# Designing a minibinder against ribosome-binding factor A

The target is ribosome-binding factor A from a candidate division WOR-3 bacterium.

Target sequence: MQHRDKRVADAIKDSVAKIVVSELSDPKIGFVTVTRCHISRDLKNATVYFSILGDETTQKQTFEHLQGARGYIRRRLGQMVVFRVLPELRFALDDMLAHEMHINEIISDLHRNEPGELD

Starting binder: SMSKKEQLEVLYHLYVAFQSLGTKESLKAVKKAKEYIRGKSGLEDFLEEAEKAAKAGDKKELIKLAEEEIKKVKQ

Co-folded model of the target and the binder:
Amino acid sequence: MQHRDKRVADAIKDSVAKIVVSELSDPKIGFVTVTRCHISRDLKNATVYFSILGDETTQKQTFEHLQGARGYIRRRLGQMVVFRVLPELRFALDDMLAHEMHINEIISDLHRNEPGELD
Amino acid sequence: SMSKKEQLEVLYHLYVAFQSLGTKESLKAVKKAKEYIRGKSGLEDFLEEAEKAAKAGDKKELIKLAEEEIKKVKQ
Repeated sequence: MQHRDKRVADAIKDSVAKIVVSELSDPKIGFVTVTRCHISRDLKNATVYFSILGDETTQKQTFEHLQGARGYIRRRLGQMVVFRVLPELRFALDDMLAHEMHINEIISDLHRNEPGELD
Repeated sequence: SMSKKEQLEVLYHLYVAFQSLGTKESLKAVKKAKEYIRGKSGLEDFLEEAEKAAKAGDKKELIKLAEEEIKKVKQ
């Protein structure tokens, strides 16, 4: 991944995290954390990965709410960050506790200024 | 009371949130975590300290608190 792609992905990740926490408030939504973002090489398609604290019902309801808010989130992202082309957003679930080793890698990536998904 | 796994799940979510967010948003995340654990014991002292740090605008302290608590719970 190029350094520019990582900067764009990080900007999307941080901005979406802020939008979700600050602007999407439904008492039935579980606690949502943006864990990572992948941006396509042409910078036109971004996948934002979410981890959702809660039981299976809460996770499903929360993810459906996020999917329904995708257009709003994309519009707000374009108001917060300057892009040559505002990327299309796709959402995916990330299971923060599925593998303890994987979780440690996520935390290490946030602390280190290194590329991707060793990755 | 919460198991070790449940405590780590809450802590890892907060840790990632504290890294990505400003302290006002982190305060909302702490309050959400308190709602999630309602009726279970565990992490009360940590969450109280995290709330104080977030209200004080001290992002470095928030991150430090989470790292220390993760280490404590993993032991």

Every structure here is computed, and every effect comes from comparing predicted interfaces rather than from measurement.

## The binder's first helix

Step 1 puts leucine in place of Lys5 and aspartate in place of Tyr12, and this variant is a weaker predicted binder than the start. The tyrosine lies against target Leu97, Ile103 and Ile107, whereas aspartate reaches only Leu97, and the binder shifts. A short, charged side chain probably suits that greasy patch poorly, though position 5 also loses a faint contact.

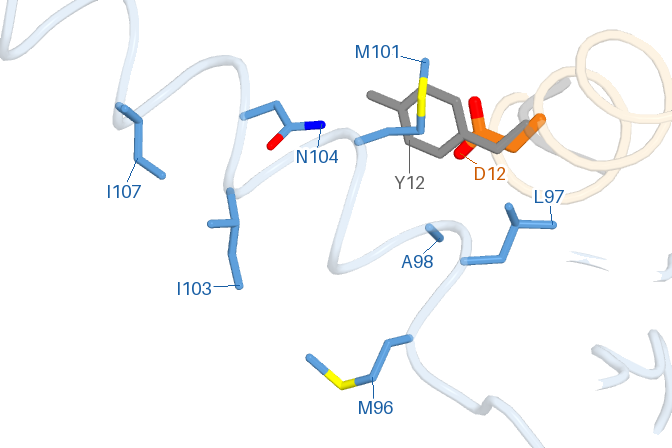
Aspartate in place of Tyr12 near target Leu97, Ile103 and Ile107, with the old side chain gray, the new one orange and target residues blue. The close-ups each come from a single predicted structure, whose polar contacts are dashed; the text counts only contacts that most of the models share.

Step 2, valine in place of Glu9 and glutamine in place of His13, is expected to weaken binding. Glutamine preserves much of histidine's role, hydrogen bonding to target Thr33 and Ser51. Valine only grazes target Leu53 and Leu97, where glutamate rests, so lost reach may be the problem.

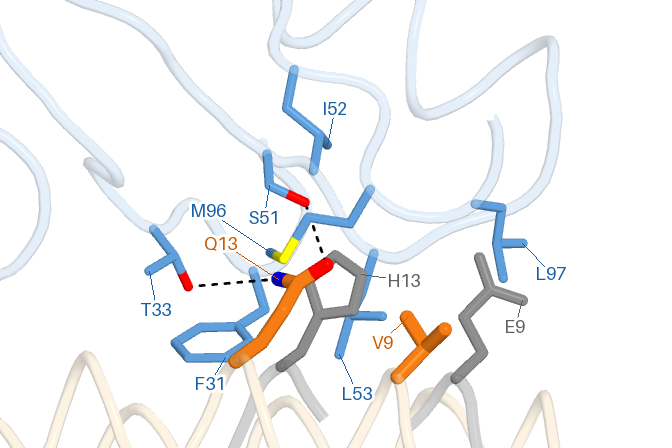
Valine in place of Glu9 and glutamine in place of His13, near target Thr33, Ser51, Leu53 and Leu97.

## The binder's first loop and fourth helix

Step 3, phenylalanine in place of Leu8 and isoleucine in place of Leu21, is likely a setback. Position 8 loses its light touch on target Leu97. Position 21 keeps target Ala17 but trades Lys18 for Val21 as the binder moves, suggesting that shape matters here as well as hydrophobicity.

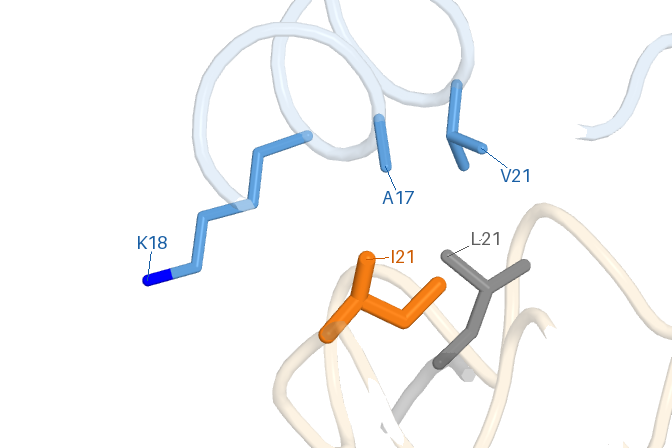
Isoleucine in place of Leu21, near target Ala17, Lys18 and Val21.

Following step 4, valine in place of Leu21 and tyrosine in place of Glu67, the target is predicted to be bound far worse than by the best design so far. Valine, a carbon shorter than leucine, hardly reaches target Ala17 and Lys18, which may loosen the loop's hold. The tyrosine finds no lasting partner.

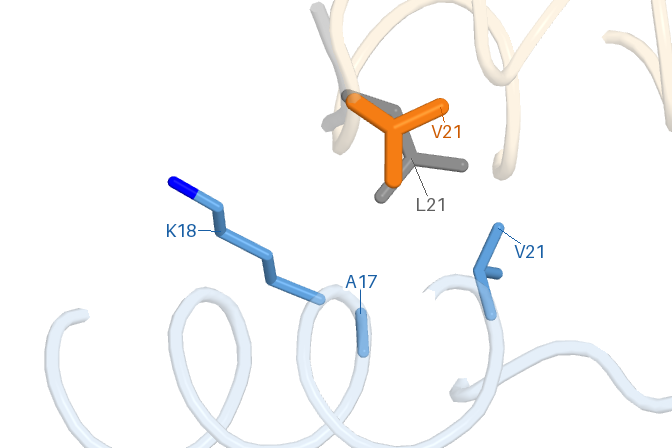
Valine in place of Leu21, near target Ala17, Lys18 and Val21.

In step 5, introducing aspartate in place of Glu67 and arginine in place of Lys74 keeps predicted affinity about level, and neither is retained. The lysine's hydrogen bond to target Asn104 disappears, as do the contacts of binder Tyr15 and Val16 with target Ile107 and Leu110. These interactions look dispensable.

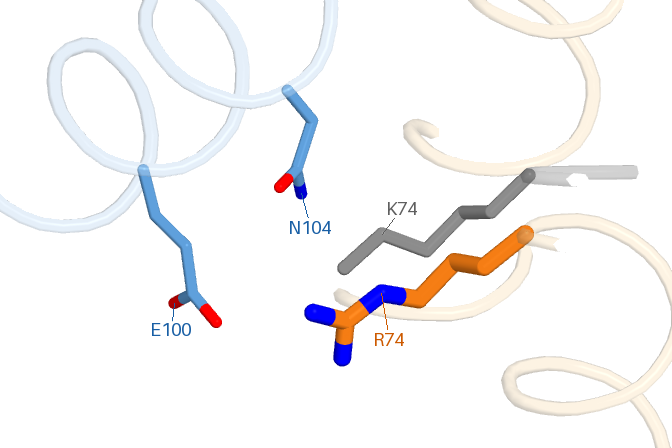
Arginine in place of Lys74, near target Glu100 and Asn104.

## Along the first helix again

Step 6, phenylalanine in place of Tyr12 and isoleucine in place of Glu25, gives a weaker modelled binder. Isoleucine keeps glutamate's contacts with target Lys18 and Val21. The ring at 12 stays on target Ile103 but leaves Leu97 and Ile107 for Glu100, so tyrosine's hydroxyl may help position it.

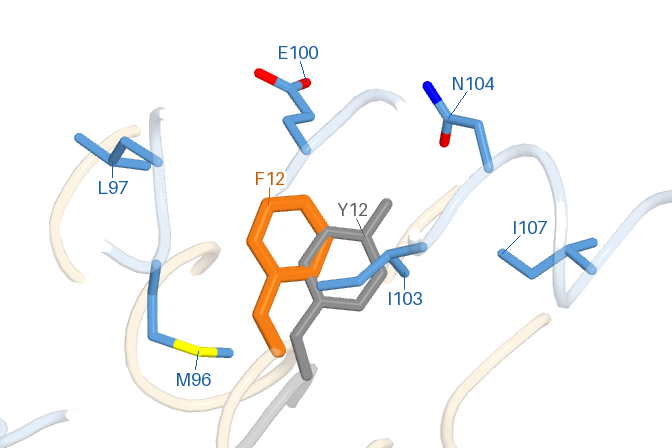
Phenylalanine in place of Tyr12, near target Leu97, Glu100 and Ile103.

Step 7, valine in place of Lys5 and arginine in place of Tyr12, is expected to reduce binding. Valine makes no stable contact, while arginine meets target Leu97 and Met101 but abandons Ile103 and Ile107. A flexible, charged chain seems a poor substitute for the ring.

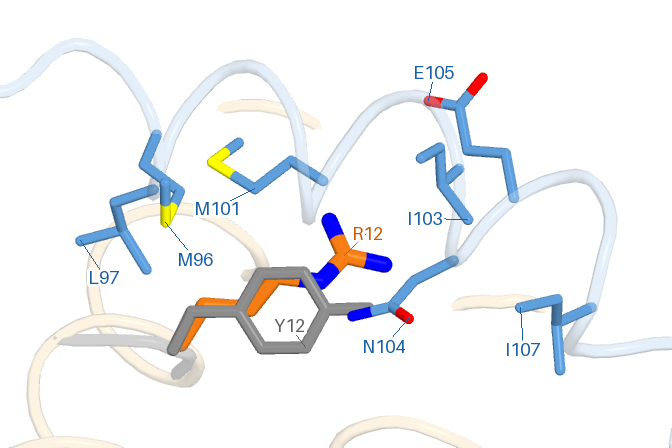
Arginine in place of Tyr12, near target Leu97, Met101 and Ile103.

Step 8, alanine in place of Leu11 and serine in place of His13, is likely an improvement, and becomes the best design so far. Position 11 has no steady contact either way. Serine keeps target Phe31 but gives up histidine's hydrogen bonds and its packing against Leu53 and Met96. The binder resettles, bringing its Leu8 onto target Ile103 and its Tyr12 against target His99, with a hydrogen bond to His102. The smaller side chains may permit a better overall fit.

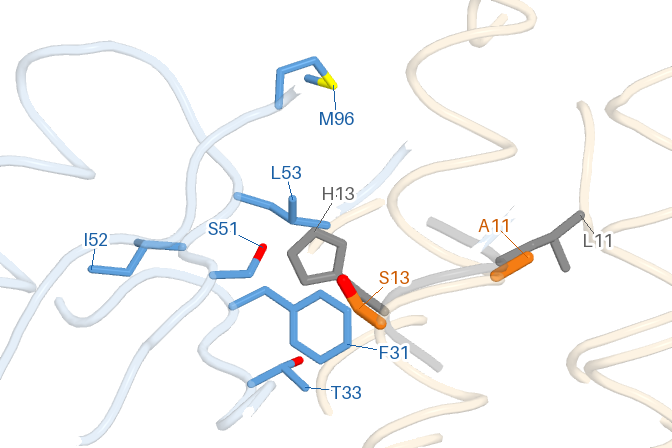
Alanine in place of Leu11 and serine in place of His13, with target Phe31, Thr33 and Ser51.

Following step 9, arginine in place of Lys4 and lysine in place of Gln7, the target is predicted to be bound better still, and both changes carry forward. Neither position steadily touches the target before or after, so contacts do not explain the gain.

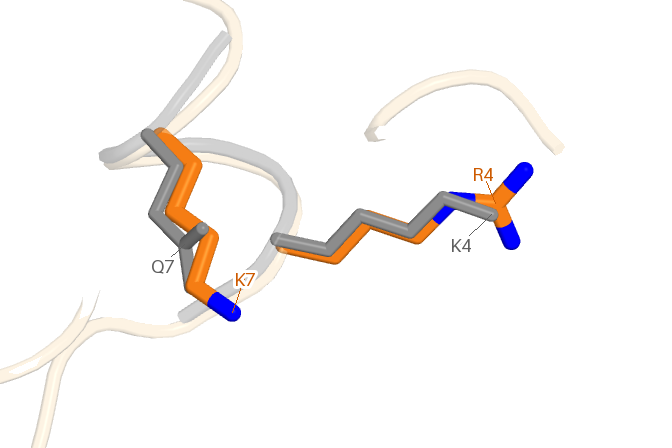
Arginine in place of Lys4 and lysine in place of Gln7, with no target residue near enough to draw.

## The face formed by the first two helices

In step 10, introducing arginine in place of Glu9 and tryptophan in place of Ala29 sharply lowers predicted affinity. Beforehand, glutamate rests on target Leu53 and alanine skims target Val21 and Phe31. The variant cannot be placed reliably, so its contacts are unknown. Charge reversal and crowding are both plausible causes.

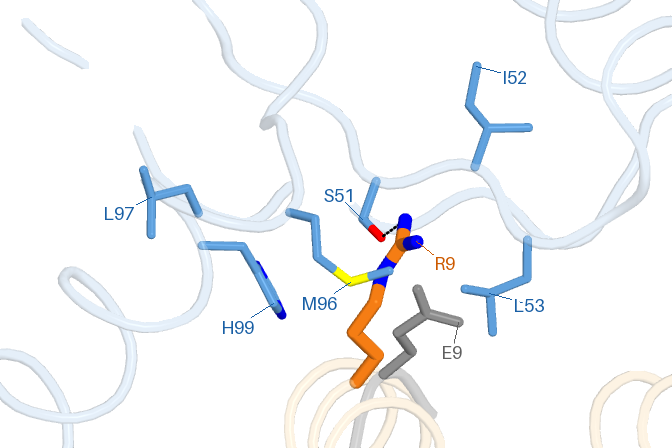
Arginine in place of Glu9, with target Leu53, Met96 and Leu97.

Step 11, serine in place of Ala17 and valine in place of Ala29, gives a stronger predicted binder, now the best design so far. Position 17 still only brushes target Thr33, but valine settles against target Val21 and Phe31, apparently filling space that alanine leaves open. Nearby, binder Lys28 gains target Val21, and binder Lys32 hydrogen bonds to the backbone of target Ile29.

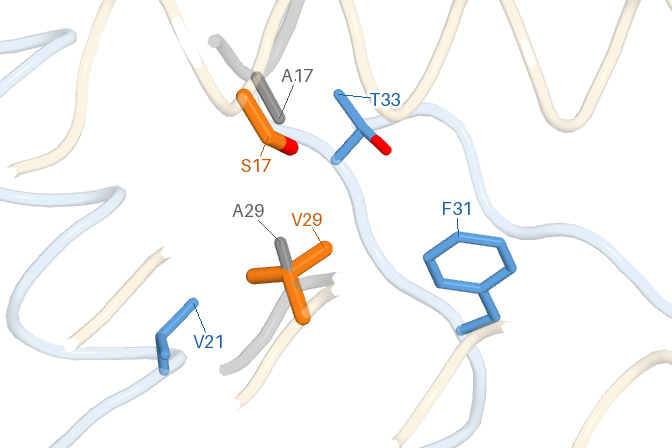
Serine in place of Ala17 and valine in place of Ala29, near target Val21, Phe31 and Thr33.

Step 12, alanine in place of both Leu14 and Ser20, is expected to leave binding about as it is, and is not kept. Position 14 lets go of target Phe31, and position 20 loses hydrogen bonds to target Lys13 and Asp14. Such polar bonds may add little because water competes for the same groups.

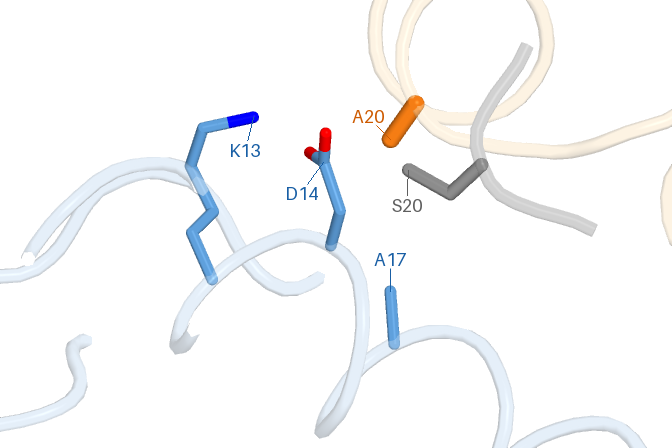
Alanine in place of Ser20, near target Lys13, Asp14 and Ala17.

Step 13, leucine in place of Glu9 and alanine in place of Leu21, is likely a large setback. Position 9 holds target Leu53 but loses Leu97, while position 21 leaves target Ala17 and Lys18 for Val21. The binder shifts, and its Ser20 hydrogen bonds break. As in step 4, shortening Leu21 may remove an anchor.

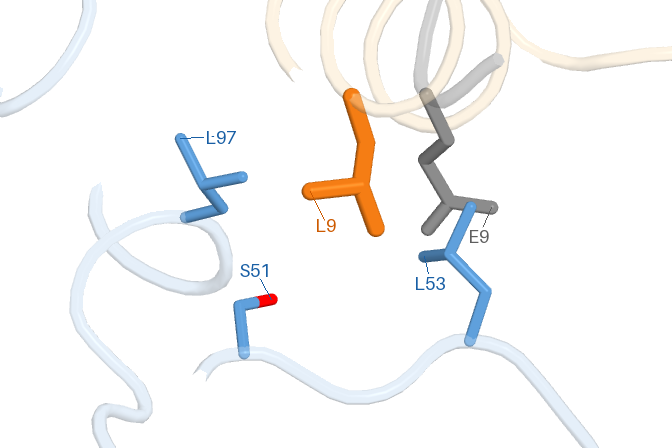
Leucine in place of Glu9, near target Ser51, Leu53 and Leu97.

## Around target Phe31 and Leu53

Following step 14, tryptophan in place of Val10 and histidine in place of Tyr12, the target is predicted to be bound less well. Tryptophan keeps target Phe31 and adds Leu53, but binder Tyr36 loses that same leucine. Tyr12 by now lies on target Met96 and Leu97, and histidine leaves both for Ile103. The added bulk may merely displace useful packing.

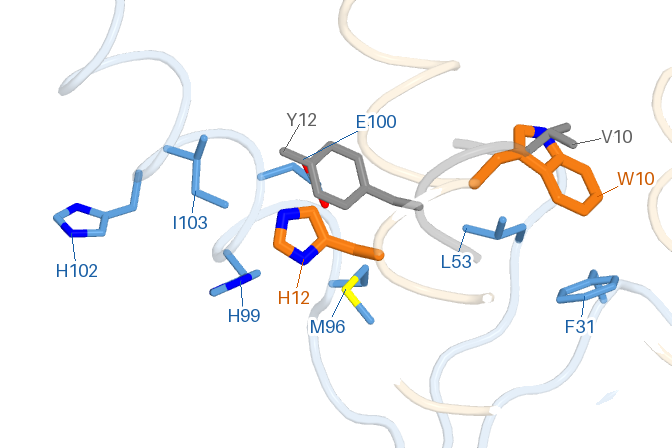
Tryptophan in place of Val10 and histidine in place of Tyr12, near target Phe31, Leu53, Met96 and Ile103.

In step 15, introducing arginine in place of Lys32 and phenylalanine in place of Tyr36 leaves computed affinity about the same, and neither is adopted. Arginine stays on target Phe31 while its hydrogen bond goes to the backbone of Asp26 instead of Ile29. Phenylalanine covers target Phe31, Leu53 and Gly54 as tyrosine does, suggesting that the ring suffices here.

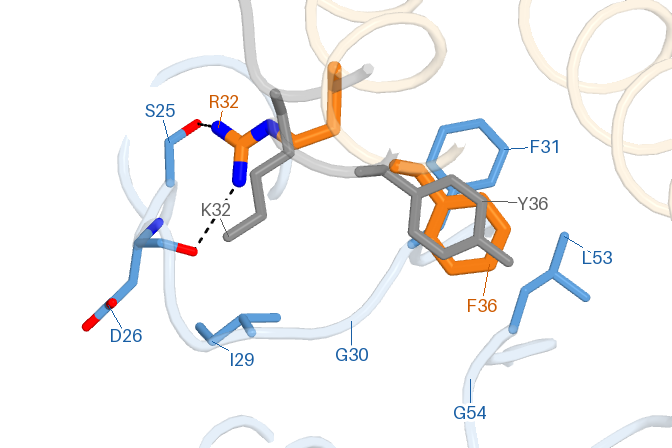
Arginine in place of Lys32 and phenylalanine in place of Tyr36, near target Asp26, Ile29, Phe31 and Leu53.

Step 16, lysine in place of Glu9 and glycine in place of Ser13, yields a weaker predicted binder. Lysine hydrogen bonds to the backbone of target Ile52 and trades Leu97 for Met96. The binder moves, and its positions 10 and 13 both lose target Phe31. Glycine may also destabilize the helix.

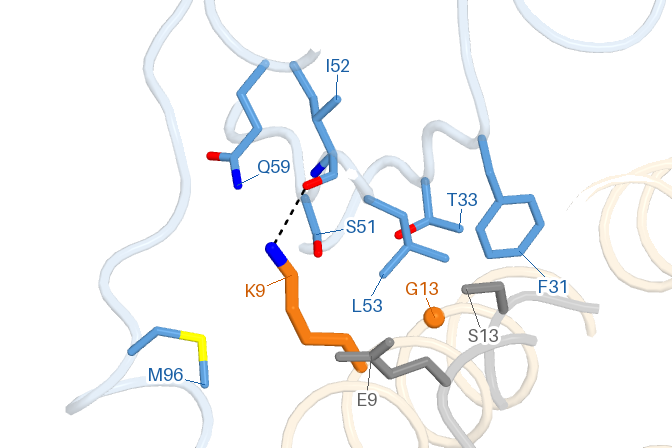
Lysine in place of Glu9 and glycine in place of Ser13, near target Phe31, Thr33, Ile52 and Met96.

## The whole interface

The best design overall comes from step 11 and includes the changes from steps 8 and 9. It is predicted to bind far better than the start, with a confidently modelled interface.

Final binder: SMSRKEKLEVAYSLYVSFQSLGTKESLKVVKKAKEYIRGKSGLEDFLEEAEKAAKAGDKKELIKLAEEEIKKVKQ

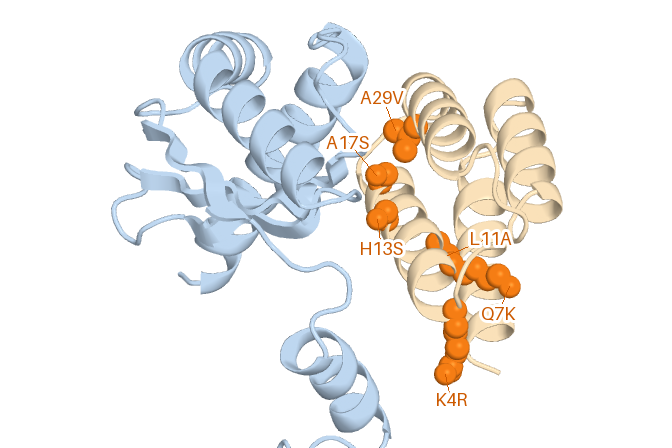
The final complex, with the target pale blue, the binder pale orange and side chains that differ from the start as orange spheres.

The predictions favor a binder that surrounds target Phe31, here with Val10, Ser13, Leu14, Val29, Lys32, Ala33 and Tyr36. They favor a small serine at binder position 13 and a modest hydrophobic side chain at 29, while accepting lysine or arginine at 32 and tyrosine or phenylalanine at 36.

On the flanks, they favor keeping binder Glu9 against target Leu53 and Leu97, binder Tyr12 against target Met96 and Leu97, and binder Leu21 against target Ala17 and Lys18. Every step that replaces one of these fares worse. Changes always come in pairs, so single-residue lessons are inferences, but the predictions particularly discourage a shorter side chain at 21, a positive or aliphatic one at 9, glycine at 13 and tryptophan at 29. Overall, well-fitted packing appears to matter more to this target than extra hydrogen bonds.